Designing a minibinder against UPF0102 protein MBO_08302

The target is UPF0102 protein MBO_08302, from Moraxella.

Target sequence: MNTKATTKSIGDFYENRAVDWIESEHLTVIARNYNVPKVGEIDIVAKCIDALASGRIRKTLVFIEVRARKRGQFASSAESITTAKQYKIIHAAMHFLQEFDEFNEYDCRFDVIVFDYADGEDARGEWIKAAFLAC

Starting binder sequence: MSQSEEDERKLEIAHRAWTLLRINQRIKRTRLGSGLSPDHPVSRALKAAEDALQAIIDALAEEML

Backbone model:
């Protein structure tokens, strides 16, 4: 790894690792860096097609936020997304569903993938499924 | 109202708008909703509901900036 990598380079690297992980779990990545000006951004949008025990097919659209942070920051903040960030992600997801109406019949879910990295060590990843949602 | 309190209020509205959007999409997943032309009164009403929910969220974002 280049030790002079920028913050943007590091973020791009871990976003690519998230895509590889997502696809290894048999989800299909359908969009990356979906940006709505003045609204927000979604790092990765993926879809999952599951055959249920009943024989029915469940289609799920997953909105995924990828976070990469330097190891040593293990406070509970690793699992929480700020209120402002949650708002922006939900707001952008509503725009996505309006723009791409073929997903209106899908179930939806919001996930977070967190990578904790340190120089010279393999990053540890955690995939937090259904990380936030209104009840 | 503080910025933190305002952000929490907006998040609650966003969660409620999201919930209503999901209910709207469940209607579209039924045979009645999924088989209707865009011109059918139900299809037009579902689109109008989506637009209204989007407008609420858009308007709140503009108040922040």
């Amino acid at each position: 790894m280049n030790t002079k990598a920028t913050t943007k380079s590091i973020g791009d690297f871990y976003e690519n690792r998230a895509v590889d992980w997502i696809e290894s779990e048999h989800l299909t990545v359908i969009a990356r860096n979906y940006n709505v000006p003045k609204v927000g951004e979604i790092d990765i949008v993926a879809k999952c097609i599951d055959a249920l025990a009943s024989g029915r097919i469940r289609k799920t659209l997953v909105f995924i936020e990828v976070r990469a942070r330097k190891r040593g920051q293990f406070a509970s903040s690793a699992e929480s997304i700020t209120t402002a960030k949650q708002y922006k992600i939900i707001h952008a997801a509503m725009h996505f569903l309006q723009e791409f109406d073929e997903f209106n019949e899908y179930d939806c879910r919001f996930d977070v993938i967190v990578f904790d990295y340190a120089d010279g060590e393999d990053a540890r990843g955690e995939w937090i499924k259904a990380a936030f949602l209104a009840c | 109202m503080s910025q933190s309190e305002e952000d929490e209020r907006k998040l609650e509205i966003a969660h409620r708008a999201w919930t209503l959007l999901r209910i709207n999409q469940r209607i579209k997943r039924t045979r009645l909703g999924s088989g209707l032309s865009p011109d059918h009164p139900v299809s037009r009403a579902l689109k109008a509901a989506e637009d209204a929910l989007q407008a609420i969220i858009d308007a709140l974002a503009e108040e922040m900036l």

Every structure and every effect on binding described here is predicted by computation, not measured.

The first variant makes the mutation L11→E in the binder's first helix, where the leucine rests against T83, Q86 and Y87 of a target helix. It ranks lower than the starting design, our initial baseline, and cannot be placed reliably on the target. A likely reason is that a charged carboxylate is costly to bury where leucine offers a nonpolar surface.

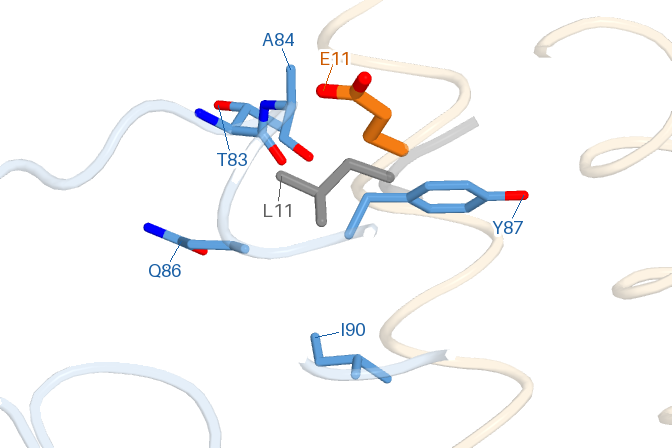
Binder mutation L11→E near target T83, Q86 and Y87, with the old side chain gray, the new one orange and target residues blue. Dashes in these pictures mark polar contacts in a single prediction; the discussion ignores those that don't recur across predictions.

K47→S shortens a lysine in the binder's second helix that only grazes target Q98. This variant ranks lower, with an uncertain binding mode. So faint a contact explains little, though serine's weaker tendency to form helices may contribute.

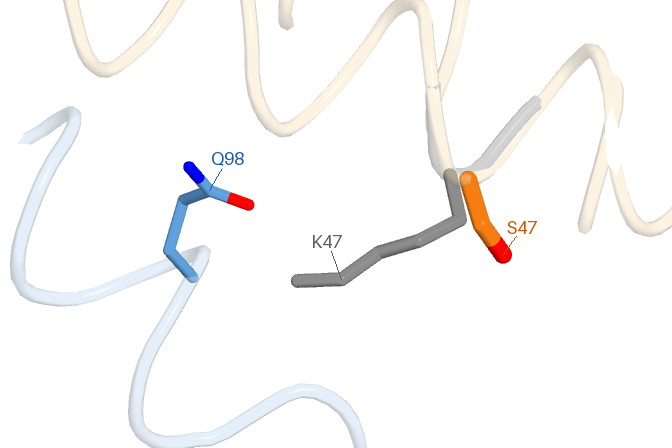
K47→S near target Q98, overlaid on the baseline pose.

Next come K10→V and A61→H together, one in each binder helix. Both old residues brush target Y87, and A61 also brushes H91. The pair ranks below the baseline, and no dependable complex emerges. Branched valine could strain the helix, or histidine could crowd the target, but the two effects cannot be separated.

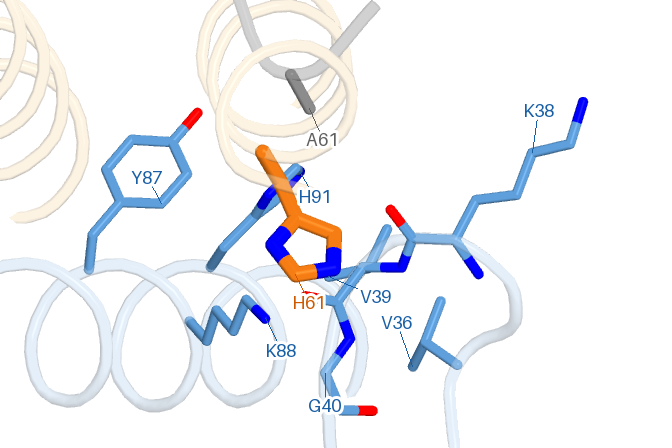
A61→H near target Y87, K88 and H91, overlaid on the baseline pose.

Binder Q25, in the first helix, lies against N104 in a target loop and hydrogen-bonds to it. With Q25→A, the design ranks lower and its position on the target becomes unclear. Alanine has neither glutamine's reach nor its amide, so a hold on this loop is probably lost.

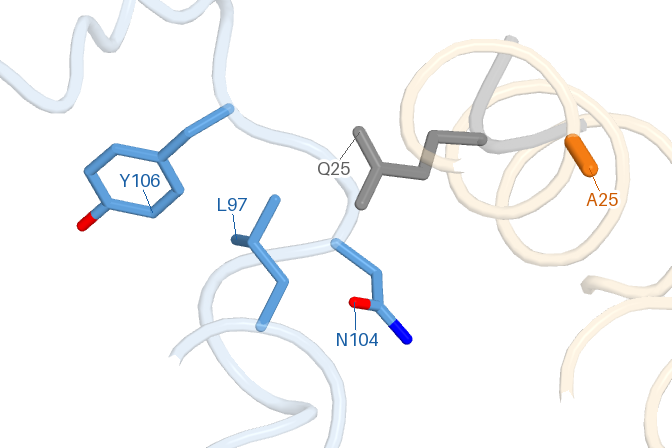
Q25→A near target L97, N104 and Y106, overlaid on the baseline pose.

H15→W and K28→L put hydrophobic side chains at two sites in the binder's first helix. H15 lightly touches target Q86 and I90, and K28 does the same with N104. The result is a lower rank, without a trustworthy pose. These partly polar surroundings may not suit greasy residues, although either mutation could be responsible.

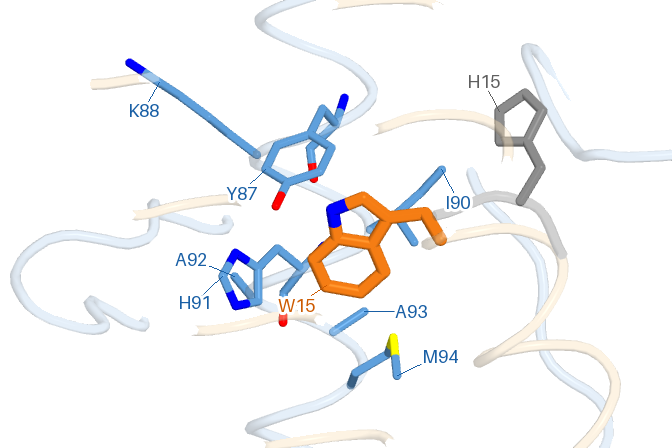
H15→W near target Y87, I90 and H91, overlaid on the baseline pose.

Another variant combines S4→G, near the start of the binder, with A49→I in its second helix. Neither old residue has a lasting contact with the target. It ranks higher, and both mutations enter the baseline. The new residues also stay off the target, but binder D7 now meets target T83. A small adjustment of the binder's own structure is plausible, though the contacts show neither how it arises nor which mutation matters.

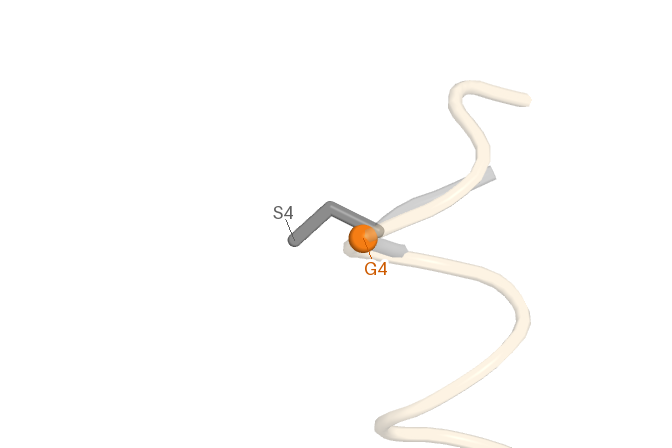
S4→G, with no target residue close enough to be drawn.

K28→R, made alone, replaces the binder lysine that skims target N104 while keeping its positive charge. It ranks lower than the new baseline. Arginine finds no stable partner, although binder E8 gains a hydrogen bond to target T83 and binder W18 reaches target F63. These changes do not readily explain the drop, but they show that added contacts need not raise the rank.

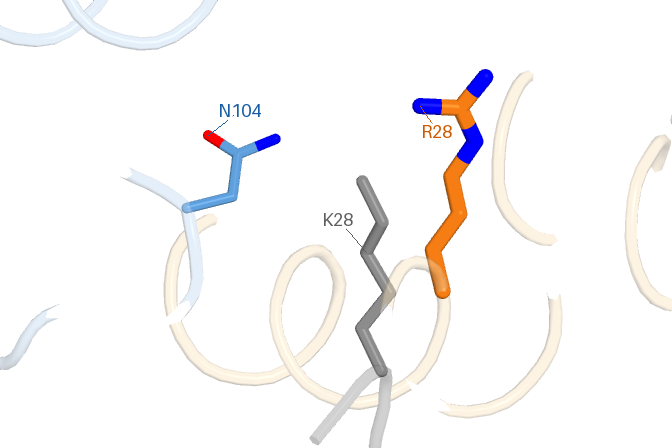
K28→R near target N104.

Early in the binder's first helix, E8 makes only marginal contact with target T83. The E8→I variant ranks far lower, and its docking is unresolved. The old contact is too slight to account for this. Perhaps this spot needs a polar side chain that can face water or accept a hydrogen bond from the threonine.

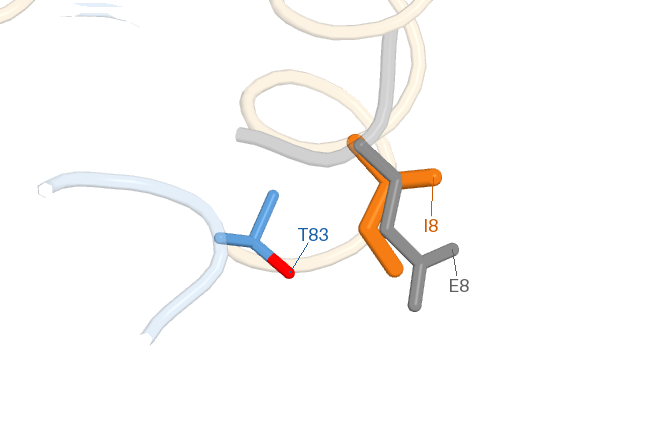
E8→I near target T83, overlaid on the baseline pose.

W18→Q changes the middle of the same binder helix. The tryptophan sits among target I90, A93, M94 and L97 from the helix, C108 and F110 from a strand, and L133 from a loop. The rank falls far below the baseline, with no reliable placement. A smaller, polar glutamine presumably cannot fill the hydrophobic pocket that the broad indole ring occupies.

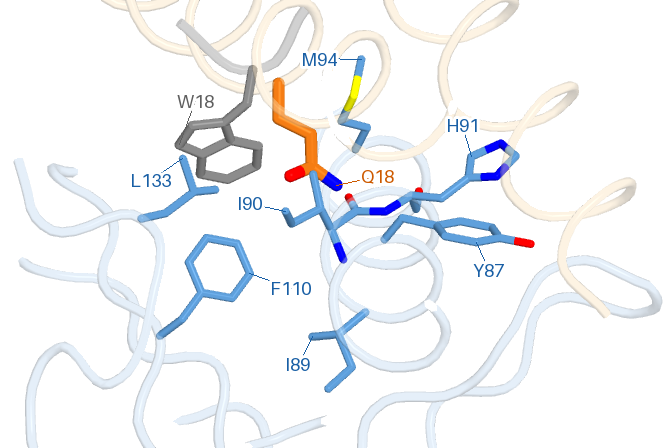
W18→Q near target I90, M94, F110 and L133, overlaid on the baseline pose.

L11→Q is paired with Q54→R. Binder L11 covers target T83, Q86 and Y87, while Q54, in the second helix, touches and hydrogen-bonds to target H95. This variant ranks far lower and yields no credible complex. Together with L11→E, it suggests that position 11 dislikes polar side chains, charged or not, but the arginine may share the blame.

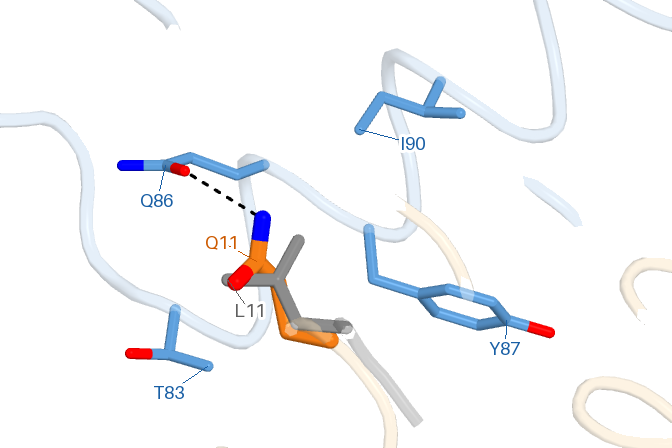
L11→Q near target T83, Q86, Y87 and I90.

In the current baseline, binder H15 leans on target L133, beside the tryptophan's pocket. H15→R ranks higher and is carried forward. Arginine keeps the L133 contact and adds a hydrogen bond to target Q86. Its flexible stem and polar tip seem to suit this mixed surface, in a way that the tryptophan tried earlier may not.

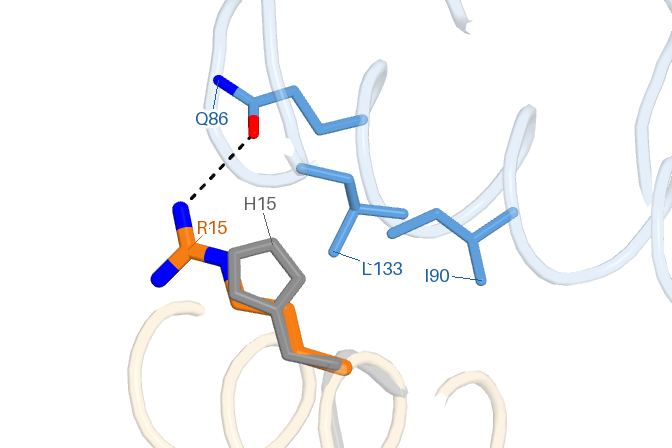
H15→R near target Q86, I90 and L133.

V42→A trims a residue in the binder's second helix that has no persistent target contact. The rank is essentially unchanged, so the baseline keeps valine. Alanine is likewise out of contact, and although binder D7 now touches and hydrogen-bonds to target Y87, no clear benefit follows.

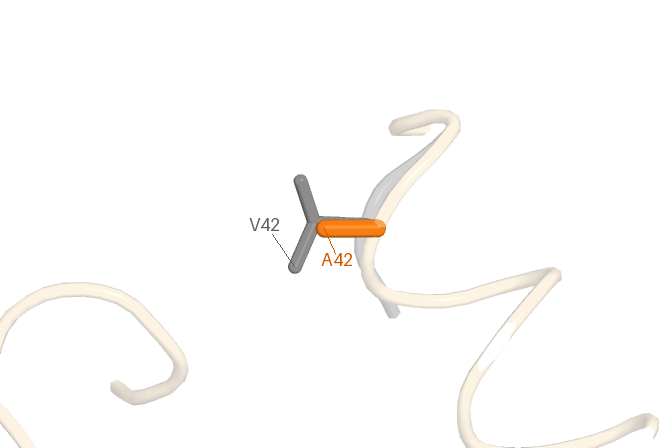
V42→A, with no target residue close enough to be drawn.

D7→E and R29→Q alter opposite ends of the binder's first helix, where D7 contacts target T83 and R29 contacts target E105. The variant ranks about level with the baseline and is not adopted. E7 still meets T83, Q29 lies against both N104 and E105, and binder Q54 gains a hydrogen bond to target Q98. Both sites may tolerate other polar residues, unless opposing effects cancel.

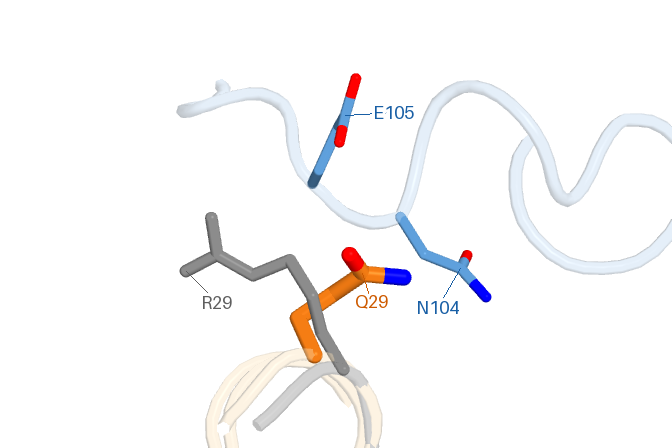
R29→Q near target N104 and E105.

Binder K10 now lies along the ring of target Y87, and K10→F puts an aromatic residue in its place. A lower rank follows. Phenylalanine makes only glancing contact with Y87, while binder M64 picks up target A84 and Y87. Lysine's flexible chain may follow the tyrosine better than a rigid ring or the short valine tried earlier.

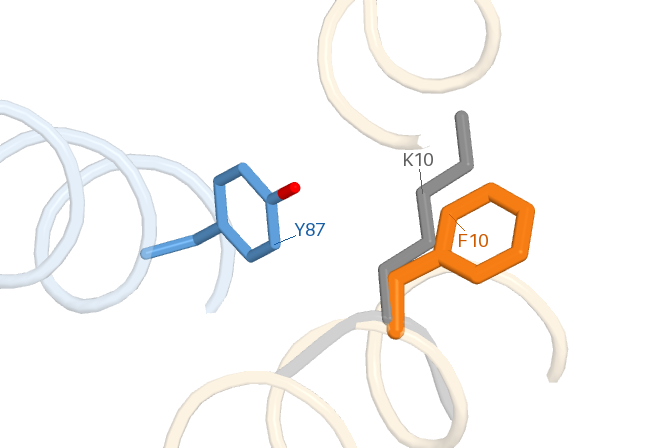
K10→F near target Y87.

R22→L replaces an arginine in the binder's first helix that touches target C108 and hydrogen-bonds to the backbone of Y106. This design ranks far lower, its arrangement on the target left in doubt. Leucine offers nonpolar surface but no side-chain hydrogen-bond donor, so the likely cost is the link to the loop's backbone.

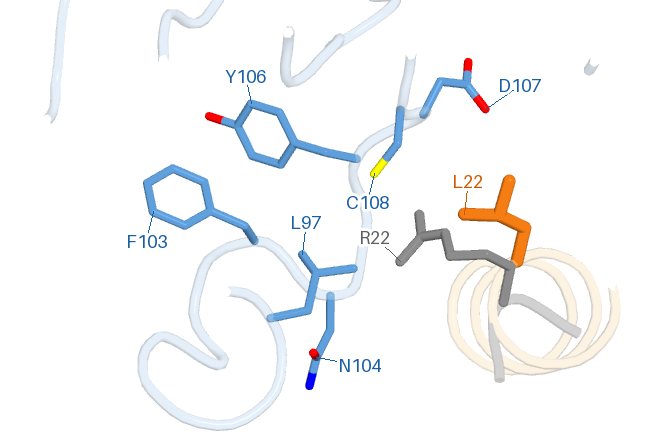
R22→L near target L97, Y106 and C108.

Q25→T returns to the binder glutamine that contacts and hydrogen-bonds to target N104. It ranks far below the baseline, and no pose can be trusted. Threonine is polar, but like alanine it is short, which suggests that reach matters here. Its branching may also disfavor the helix.

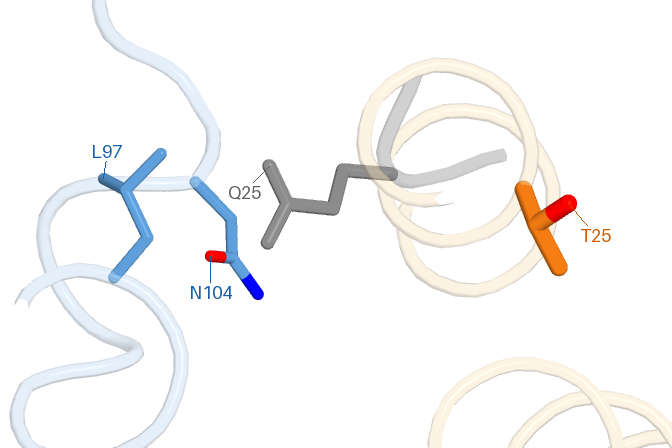
Q25→T near target L97 and N104, overlaid on the baseline pose.

R26→A removes a long, charged side chain from the binder's first helix, one with no consistent target contact. The variant ranks far higher and becomes the baseline. Alanine has no steady contact either, but elsewhere binder D7 touches and hydrogen-bonds to target Y87, and binder L21 reaches target L97. Meanwhile binder Q54 loses target H95, and binder I57 loses target H91. Alanine may steady the helix or ease repulsion from neighboring R22 and R29, letting the binder settle differently. The contacts alone do not explain so large a gain.

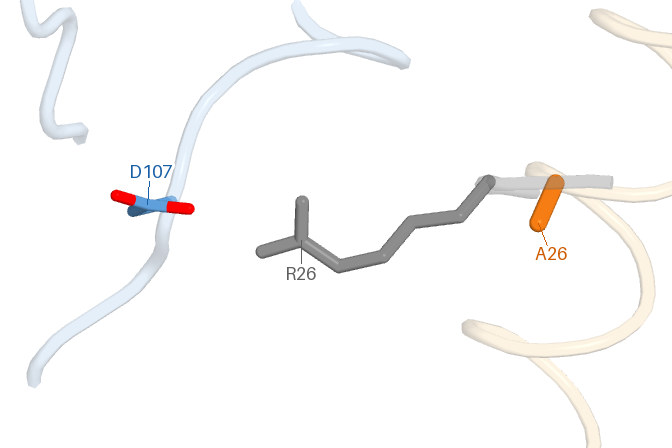
R26→A near target D107.

This last design is the best overall. It carries S4→G, A49→I, H15→R and R26→A, ranks far higher than the start, and has a confidently predicted interface.

Final binder sequence: MSQGEEDERKLEIARRAWTLLRINQAIKRTRLGSGLSPDHPVSRALKAIEDALQAIIDALAEEML

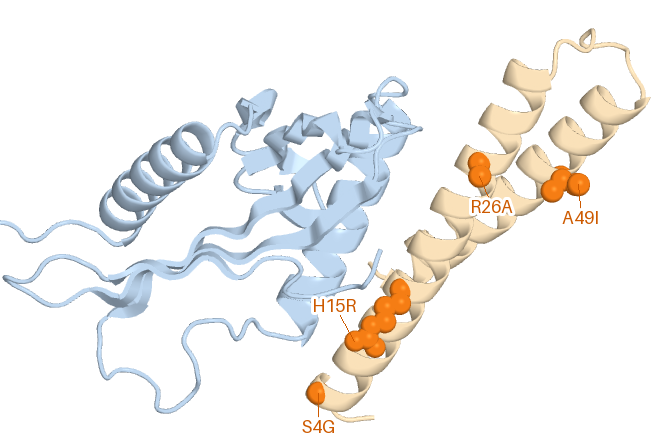
The final complex, with the target pale blue, the binder pale orange and side chains that differ from the start as orange spheres.

The predictions favor a binder whose first helix carries most of the interface, with a hydrophobic center. Binder W18 supplies a large aromatic side chain for the pocket around target I90, M94, L97 and F110. Binder L11 provides nonpolar cover near target Y87, and A14, A17 and L21 extend that surface along the target helix.

Around this center, the predictions favor polar side chains, mostly long ones. On the binder, R22 should reach the backbone of target Y106, Q25 should reach N104, and K10 should lie along Y87. Arginine is favored at 15, beside target L133, although its hydrogen bond to Q86 is not seen in the final model. In that model, binder E8 hydrogen-bonds to target T83 and binder K28 forms a salt bridge with target D101. Positions 7 and 29 appear more forgiving. The second helix adds a hydrogen bond from Q54 to target Q98, and the binder's tail end rests on target H91.

The changes to avoid, by these predictions, are polar residues at binder positions 11 and 18, short ones at 25, and hydrophobic replacements for E8, K10 or R22. Even the mild-looking K28→R and K47→S are disfavored. Positions off the interface deserve attention too, since alanine at 26 and the pairing of glycine at 4 with isoleucine at 49 both improve predicted binding without steady contact with the target.